The starting design is a 119-residue nanobody directed at a RelE/ParE family toxin from a type II toxin-antitoxin system of Actinomycetes. All structures and binding effects described here are computed, not measured.

Target sequence: MSDSLWPVRLSPKALAVLDVLPEHAREMLRDVMDIAGRDPWSFPPFDSRDPDGEDVRAAAVGHLTAVYWINRPAGRLYVIDVIWLG

Starting design: QVQLQESGGGLVQPGGSLRLSCAASGFTLSNVQISWVRQAPGEGREWVSTIIGSYDSMYYADSVKGRFTIARDNVKNTLYLLMDSLKSDDTAVYYCARHPFRRDGGTYWGQGTQVTVSS

The predicted pose of the binder on its target:
């Protein structure tokens, strides 16, 4: 049972972006975050030169990038930004 | 050497306020992820709040949202937790913690500061 999926929460910044995304981009976001929730370290670091950046990841599909933080003490992922290039 | 030293704990009545401090040495706070974590007697460690330096973003556990404020002073290299509207459930040892550099790296912890909220 249940040792595989990290719950995901969106930051206020990410929620604001979500409100203006077209439906197919919202589906992309859901899909990449489902993958990240199963294996948080499967996507590459957002900034590979940041010494504490191992836990901030960039999940990209098409023109969508979700930047998320792996909150290890809380056992939860936080989407800190969503970048949509149309 | 990375060192973290907490202070500012104490005994306070419900509804009261405290400011905790975490003095950091051996690294600079400006571009790191650093957290407050608390542990009540007989309980596991509970995440309270994190500041992500690279994004100037602050995050809070639901149990403290609206009552606690995380802040840092990069000149003094010190992390703060401003705690308002304290409740008995907030009684715990509070630690500041620097998150690991690598996926399998260890977290650096301070020695903790006791906060007791008694009615």
């Amino acid at each position: 049972m249940s040792d595989s999926l990290w719950p995901v929460r969106l930051s206020p910044k990410a929620l604001a972006v979500l409100d203006v995304l077209p439906e197919h981009a919202r589906e992309m976001l859901r899909d990449v975050m489902d993958i990240a929730g199963r294996d948080p370290w499967s996507f590459p670091p957002f900034d590979s030169r940041d010494p504490d950046g191992e836990d901030v990841r960039a999940a990209a599909v098409g023109h969508l990038t979700a930047v998320y933080w792996i909150n290890r003490p809380a056992g939860r992922l936080y989407v800190i930004d969503v970048i949509w290039l149309g | 050497q990375v060192q973290l030293q907490e202070s500012g704990g104490g005994l306070v009545q419900p509804g009261g306020s405290l400011r905790l401090s975490c003095a950091a040495s051996g690294f600079t706070l400006s571009n790191v992820q650093i957290s407050w974590v608390r542990q009540a007697p007989g309980e596991g460690r509970e995440w309270v709040s994190t500041i992500i330096g690279s994004y100037d973003s602050m995050y809070y556990a639901d149990s403290v949202k609206g009552r606690f404020t995380i802040a840092r002073d990069n000149v003094k290299n010190t992390l703060y937790l401003l705690m308002d509207s304290l409740k008995s459930d907030d009684t715990a040892v509070y630690y500041c913690a620097r998150h690991p550099f690598r996926r399998d790296g260890g977290t650096y912890w301070g020695q903790g500061t006791q906060v007791t909220v008694s009615s």

Numbering runs sequentially along each chain, without an antibody scheme. The binder gathers around Trp69, on a strand of the target: binder residues Trp47, Thr50, Ile52 and Tyr59 lie against it, and Gln33 forms a hydrogen bond with it. In CDR2, Tyr55 covers a hydrophobic patch made by the target's Phe46, Val56 and Ile80.

Nearby, an acidic target loop offers Asp50 for a hydrogen bond with binder Ser54, and Asp52 for a salt bridge with binder Arg98. CDR3 also reaches the target's helical Arg72 and Pro73, while framework Asp62 pairs with target Arg9. Each mutant is compared with the parent sequence, the best design up to that point.

## Mutant 1: Y55M

The predicted binding outlook for Y55M is negative. Binder Tyr55 rests on target Phe46, Val56 and Ile80, but with methionine the complex cannot be modelled reliably. A flexible chain, although hydrophobic, is probably a poor substitute for a broad, rigid ring on this patch.

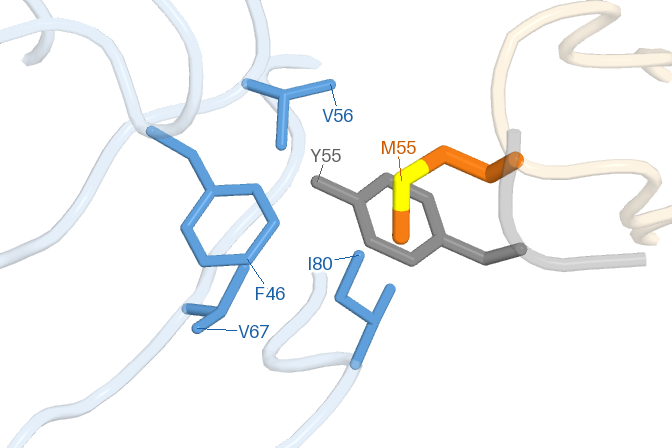
Y55M beside target Phe46, Val56, Val67 and Ile80, with the old side chain gray, the new one orange and target residues blue. Throughout, dashed lines are the polar contacts of just the one model drawn; a bond that most other predictions lack is treated as absent in the text.

## Mutant 2: Q33Y+R102S

On evaluation, Q33Y+R102S is predicted to bind more weakly than the parent sequence. Binder Gln33 hydrogen-bonds to target Trp69, whereas binder Arg102 only grazes target Glu54 and Arg72. The mutant has no dependable placement. A bulky tyrosine may crowd Trp69, but the two substitutions cannot be judged separately.

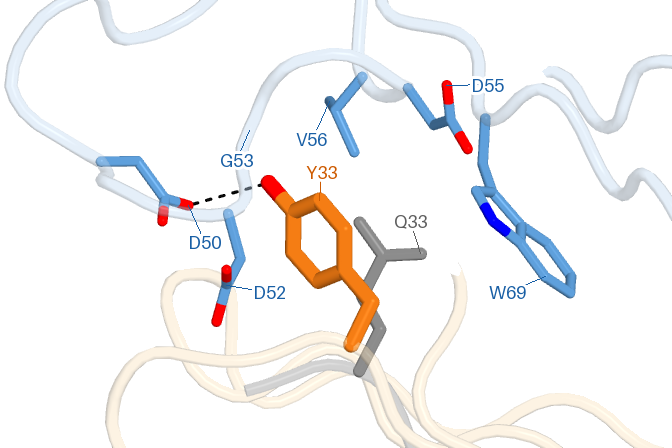
Q33Y among target residues including Asp52, Asp55, Val56 and Trp69.

## Mutant 3: I52L+S54K

I52L+S54K in the binder is expected to raise affinity for the target. Leu52 lies against target Trp69, as isoleucine does. Where Ser54 offers a hydrogen bond to target Asp50, Lys54 forms salt bridges with both Asp47 and Asp50 and rests against Asp47. A long, positive side chain plausibly suits this acidic loop, though leucine's different branching may also contribute. This mutant becomes the parent sequence.

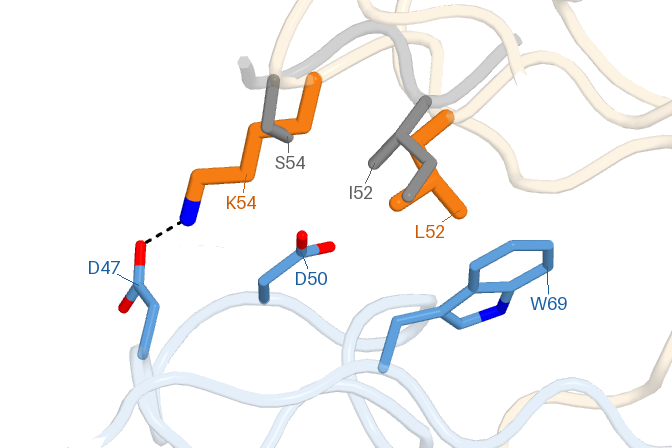
I52L+S54K with target Asp47, Asp50 and Trp69.

## Mutant 4: Q33N+L52F

For Q33N+L52F, the computed outlook is strongly negative. Binder Gln33 and Leu52 both touch target Trp69 in the parent sequence, and no credible complex emerges once they are replaced. Asparagine may be too short to keep the hydrogen bond, and phenylalanine too large for the space leucine fills.

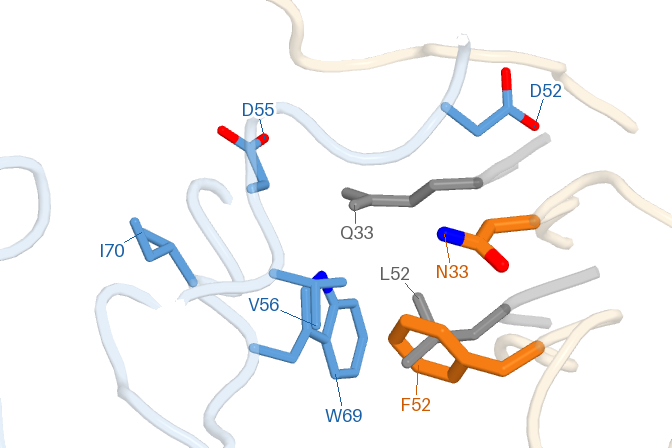
Q33N+L52F near target Asp52, Asp55, Val56, Trp69 and Ile70.

## Mutant 5: Q33E+F101L

Q33E+F101L is modelled to bind about as strongly as the parent sequence. Binder Glu33 keeps glutamine's length and its hydrogen bond to target Trp69, but brings a negative charge close to target Asp55. In CDR3, Leu101 retains phenylalanine's contact with target Asp52 and gives up Pro51. The effects may be small or may cancel, and the pair is not adopted.

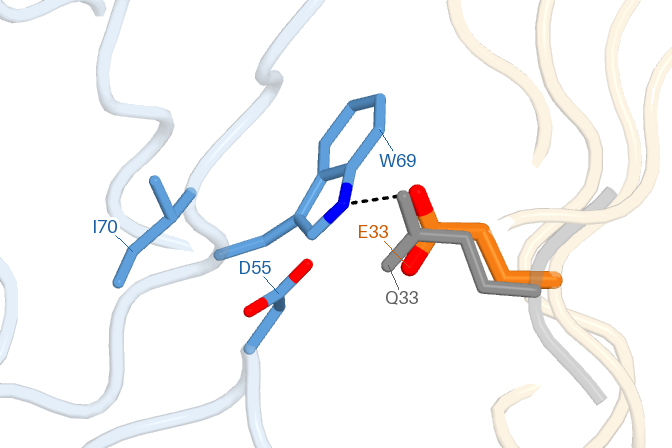
Q33E beside target Asp55, Trp69 and Ile70.

## Mutant 6: T50S+G105A

T50S+G105A is expected to leave affinity essentially intact. Binder Ser50 still meets target Trp69, suggesting that threonine's methyl group is dispensable. Binder Gly105 only brushes target Arg72, and Ala105 makes no lasting contact. The parent sequence stays as it is.

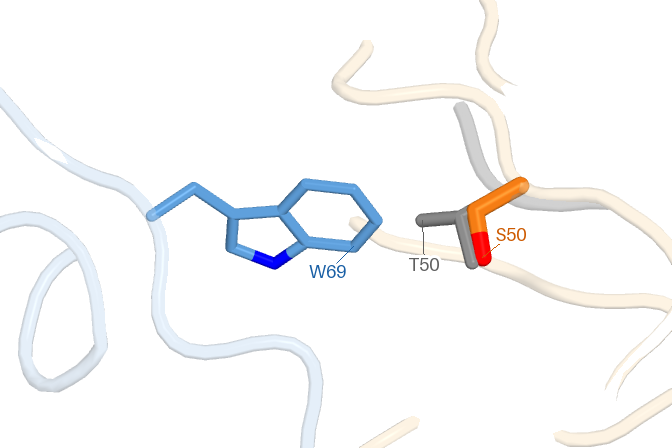
T50S next to target Trp69.

## Mutant 7: T50Y+R103D

The predicted outlook for T50Y+R103D is sharply negative. In the parent sequence, Thr50 sits against target Trp69, while Arg103 forms a salt bridge with target Asp39, lies on Trp41 and makes a backbone hydrogen bond to Arg72. The mutant cannot be placed with confidence. Aspartate could repel Asp39, and tyrosine could overfill the space beside Trp69; either might account for the loss.

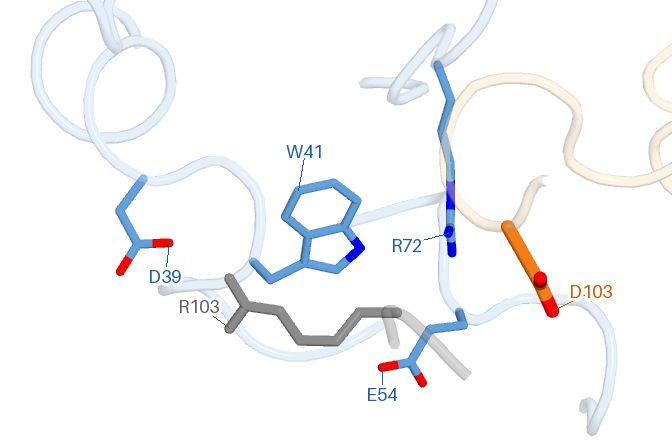
R103D, with the mutant laid onto the earlier design's pose, near target Asp39, Trp41, Glu54 and Arg72.

## Mutant 8: Y55H

The Y55H binder is computed to bind more weakly than the parent sequence. Tyr55 touches target Phe46 and Val56, but His55 finds no stable partner. The salt bridges from binder Lys54 to target Asp50 and from binder Arg98 to target Asp52 also disappear. Taken with Y55M, this suggests that the patch needs a large ring, and that histidine is too small or too polar.

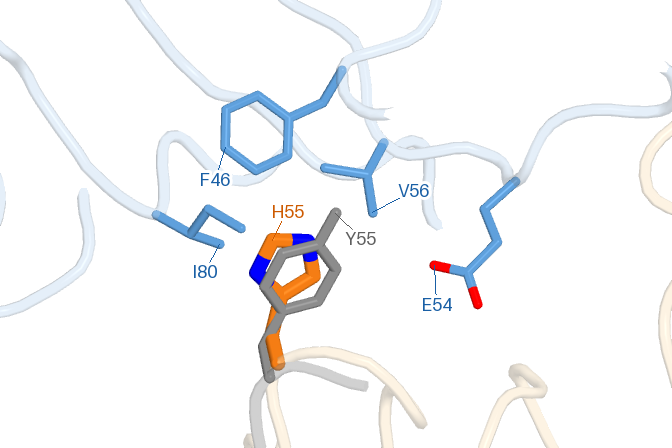
Y55H with target Phe46, Glu54, Val56 and Ile80.

## Mutant 9: Y59L

Y59L is expected to make little difference to affinity. Binder Leu59 keeps tyrosine's contacts with target Trp69 and Tyr78 but no longer reaches Ile80. Meanwhile, binder Gln33 gains a hydrogen bond to the backbone of target Asp52, and binder His99 meets Trp69. An aliphatic side chain seems sufficient here, but the substitution is not carried forward.

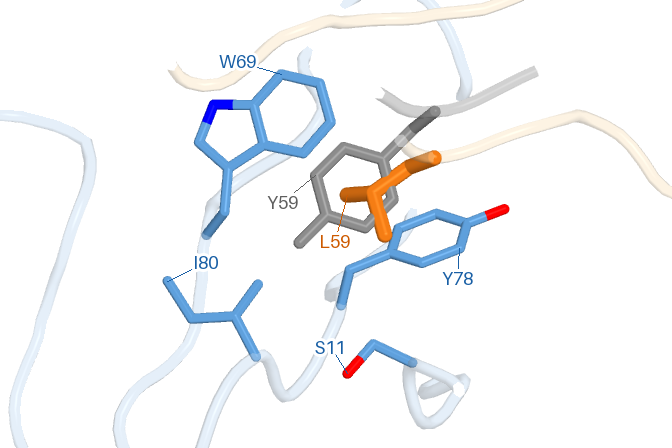
Y59L among target Ser11, Trp69, Tyr78 and Ile80.

## Mutant 10: V32D+L52I

V32D+L52I has a negative predicted outlook. Binder Val32 leans on target Asp52, whereas Asp32 sets a like charge beside it. Binder Ile52 maintains contact with target Trp69, and binder Phe101 takes over from His99 at target Pro73. Repulsion from the acidic loop is a reasonable explanation, although the return to isoleucine may share the cost.

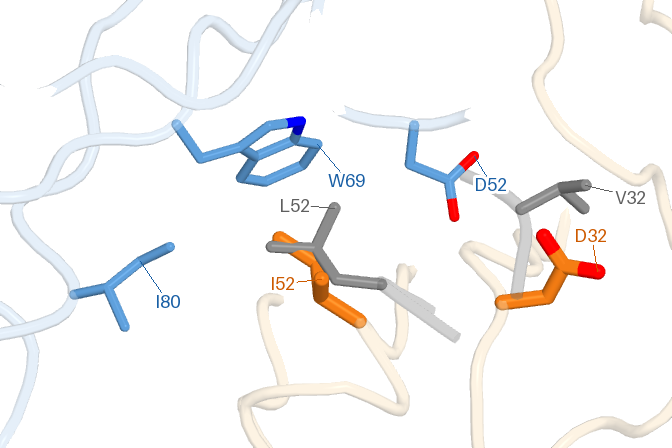
V32D+L52I with target Asp52, Trp69 and Ile80.

## Mutant 11: L52I+R102S

On evaluation, L52I+R102S is predicted to bind less strongly than the parent sequence. Binder position 52 still touches target Trp69, and Ser102 keeps the backbone hydrogen bond that Arg102 makes to target Arg72, so the contacts do not explain the decline. Each substitution also appears in an earlier unfavorable pair, but neither is tested alone.

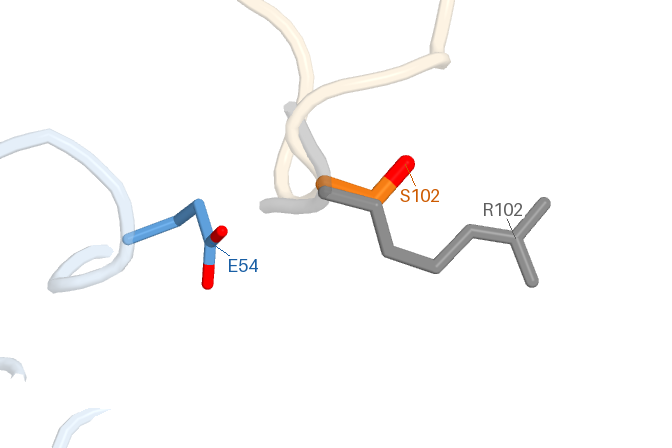
R102S near target Glu54.

## Mutant 12: N31R

N31R in the binder is expected to leave affinity about where it is. Asparagine and arginine alike make only glancing contact with target Asp50 and Asp52. Positive charge near the acidic loop apparently adds little when it forms no salt bridge, and the parent sequence keeps Asn31.

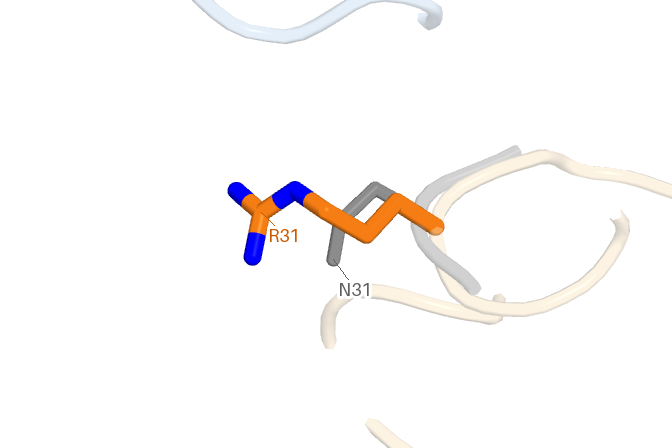
N31R, with no target residue close enough to be drawn.

## Mutant 13: P100V+R102Q

The computed outlook for P100V+R102Q is neutral. Binder Val100 loses proline's faint contact with target Arg72. Binder Gln102 rests on target Pro51 in place of the backbone hydrogen bond to Arg72, while binder Phe101 gains contacts with target Glu54, Asp55 and Arg72. CDR3 appears to exchange one arrangement for a comparable one. Neither substitution is kept.

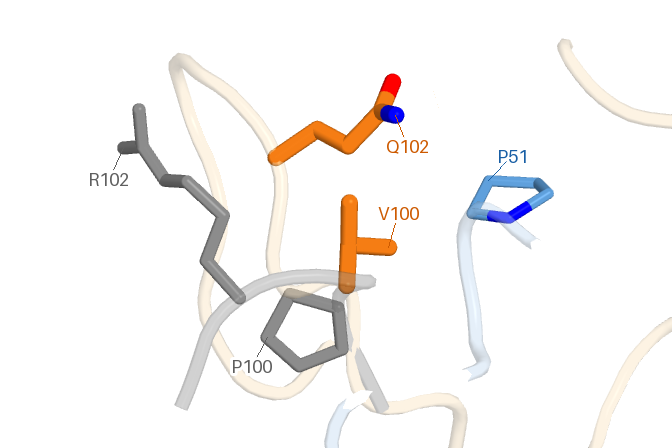
P100V+R102Q near target Pro51, with the old binder laid onto the new pose.

## Mutant 14: R98Y+H99N

R98Y+H99N is modelled to bind more weakly than the parent sequence. Binder Tyr98 touches and hydrogen-bonds to target Asp52, but cannot reproduce arginine's salt bridge. Binder Asn99 gives up histidine's contact with target Pro73 and merely skims Arg72. A new salt bridge from binder Arg102 to target Glu54 does not make up the difference. The lost charge at position 98 is a likely cause, though it is not isolated.

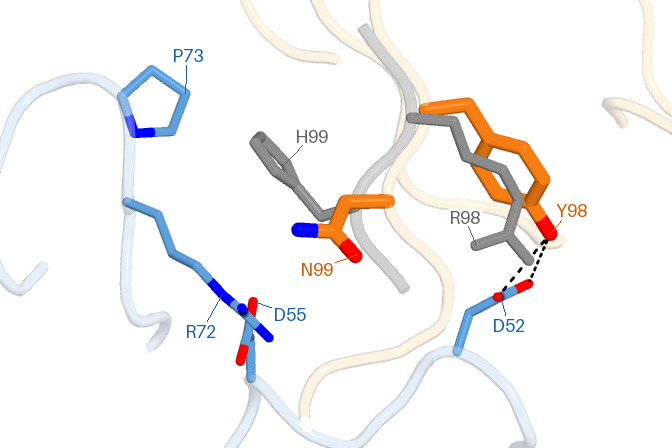
R98Y+H99N with target Asp52, Asp55, Arg72 and Pro73.

## Mutant 15: Q33F+Y55V

Q33F+Y55V is expected to lower affinity greatly. No reliable complex is obtained, so interpretation rests on the old contacts. Phenylalanine's side chain cannot supply the hydrogen bond of binder Gln33 to target Trp69, and valine is probably too short to span target Phe46 and Val56 as binder Tyr55 does.

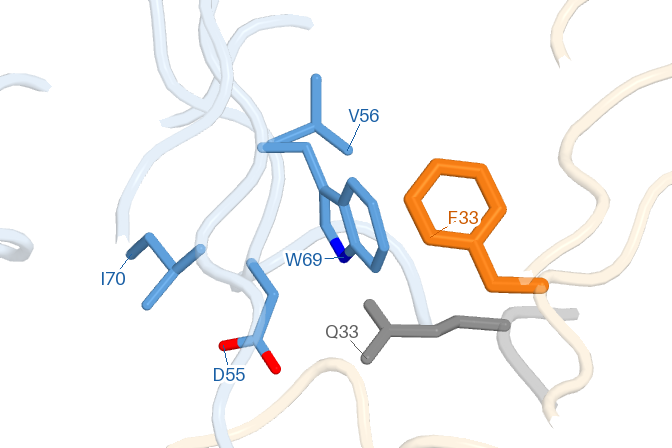
Q33F beside target Asp55, Val56, Trp69 and Ile70.

## Mutant 16: V32A+F101L

The predicted outlook for V32A+F101L is positive. Binder Ala32 retains only a trace of valine's contact with target Asp52, while binder Leu101 keeps Asp52 and releases Pro51. Binder Gln33 gains a hydrogen bond to the Asp52 backbone, so the smaller side chains may let the target loop settle more favorably. F101L also occurs in the neutral pair with Q33E, and neither substitution can take sole credit. Both enter the parent sequence.

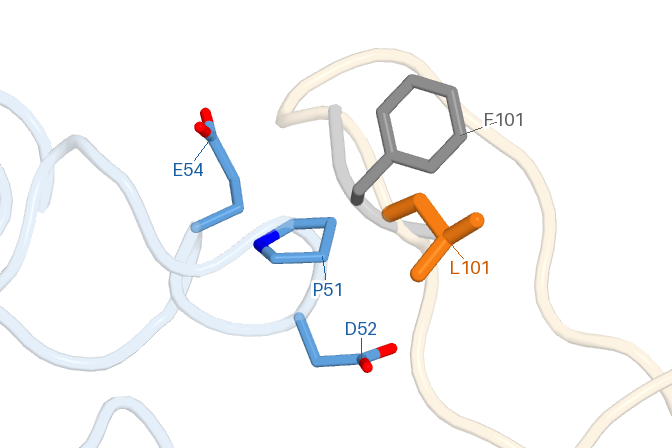
F101L near target Pro51, Asp52 and Glu54.

## Mutant 17: L52K

The L52K binder is computed to bind far more weakly than the parent sequence. Leu52 nestles against target Trp69 and Ile80, and with lysine no trustworthy binding mode is found. The likely penalty is the burial of a charge against nonpolar surface. Lysine at binder position 54, by contrast, has aspartates to pair with.

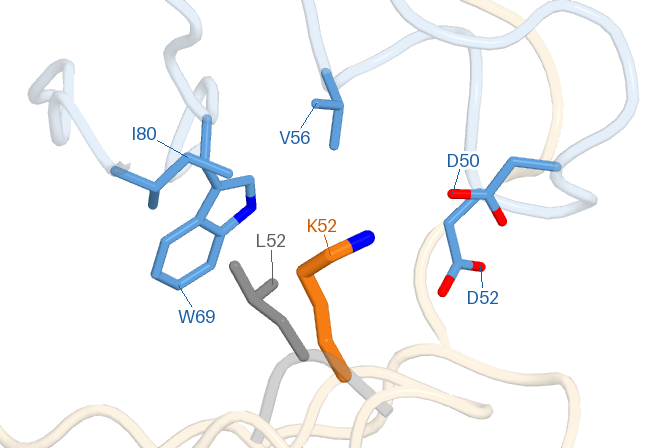
L52K among target Asp50, Asp52, Val56, Trp69 and Ile80.

## Mutant 18: H99G

H99G in the binder is expected to raise affinity. His99 rests on target Pro73, whereas Gly99 only brushes target Asp52. Binder Gln33 now lies against Asp52 and bonds to it through its own backbone, replacing the bond to the target's backbone. Binder Lys54 gains packing with target Asp47 but loses its bridge to Asp50, and binder Trp47 leaves target Tyr78.

These mixed changes give no clear explanation, although glycine may free CDR3 to adopt a better-fitting shape. The substitution joins the parent sequence.

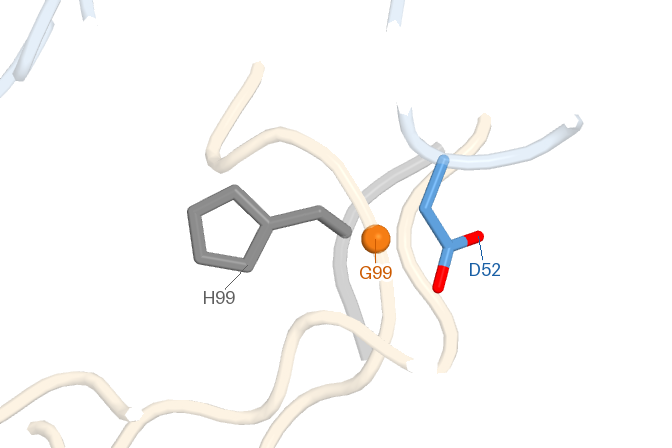
H99G near target Asp52, with the old binder laid onto the new pose.

## Mutant 19: L52D+Y55L

For L52D+Y55L, the modelled outlook is strongly negative. Binder Leu52 and Tyr55 together cover target Trp69, Ile80, Phe46 and Val56, and the mutant has no well-defined position on the target. Aspartate probably pays a burial penalty as lysine does, while leucine lacks tyrosine's broad ring.

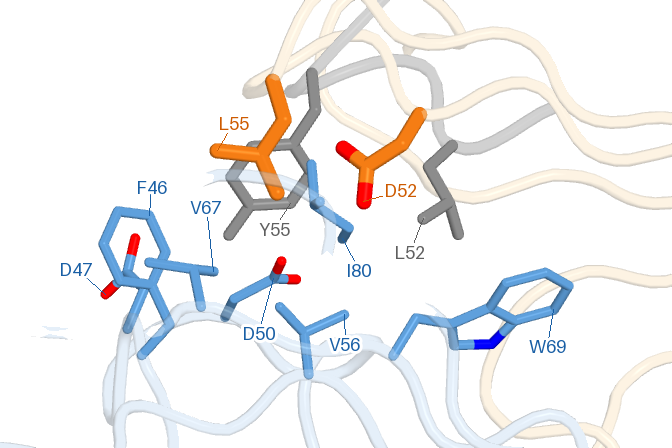
L52D+Y55L with target residues including Phe46, Asp47, Asp50, Val56, Trp69 and Ile80.

## The final design and its interface

The best design carries V32A+I52L+S54K+H99G+F101L. It is predicted to bind far better than the starting design, and its interface is modelled with confidence.

Final sequence: QVQLQESGGGLVQPGGSLRLSCAASGFTLSNAQISWVRQAPGEGREWVSTILGKYDSMYYADSVKGRFTIARDNVKNTLYLLMDSLKSDDTAVYYCARGPLRRDGGTYWGQGTQVTVSS

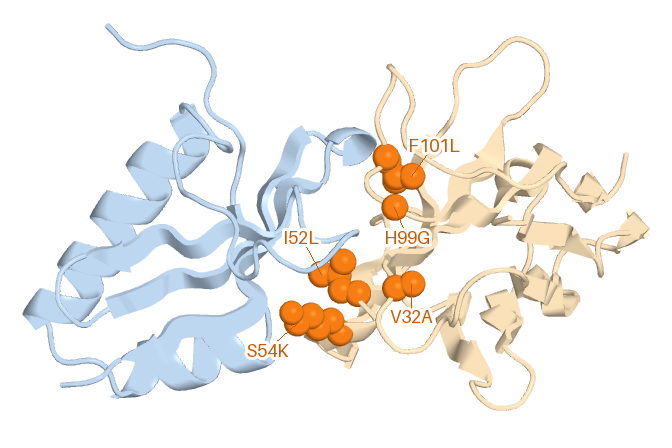
The whole final complex, with the target pale blue, the binder pale orange and side chains that differ from the start shown as orange spheres.

The predictions favor a binder that surrounds target Trp69 and its hydrophobic neighbors with Trp47, Thr50, Leu52, Tyr55 and Tyr59. Of the residues tried, leucine is preferred at position 52 and tyrosine at 55, while serine at 50 and leucine at 59 appear acceptable. At binder position 33, a polar side chain of glutamine's length seems to fit, although the evidence comes entirely from paired substitutions.

Around this core, the predictions favor charges with direct partners: binder Lys54, Arg98 and Arg102 pair with target Asp47, Asp52 and Glu54, respectively, and binder Asp62 pairs with target Arg9. They also favor less bulk near the acidic loop, with glycine at binder position 99 and the combination of Ala32 with Leu101, which finally rests on target Pro73.

The clearest things to avoid in the binder are a charge at position 52 and the loss of tyrosine's large ring at 55. With less certainty, the predictions also argue against aromatic bulk at 33, 50 or 52, aspartate at 32 or 103, serine at 102, and removal of the positive charge at 98.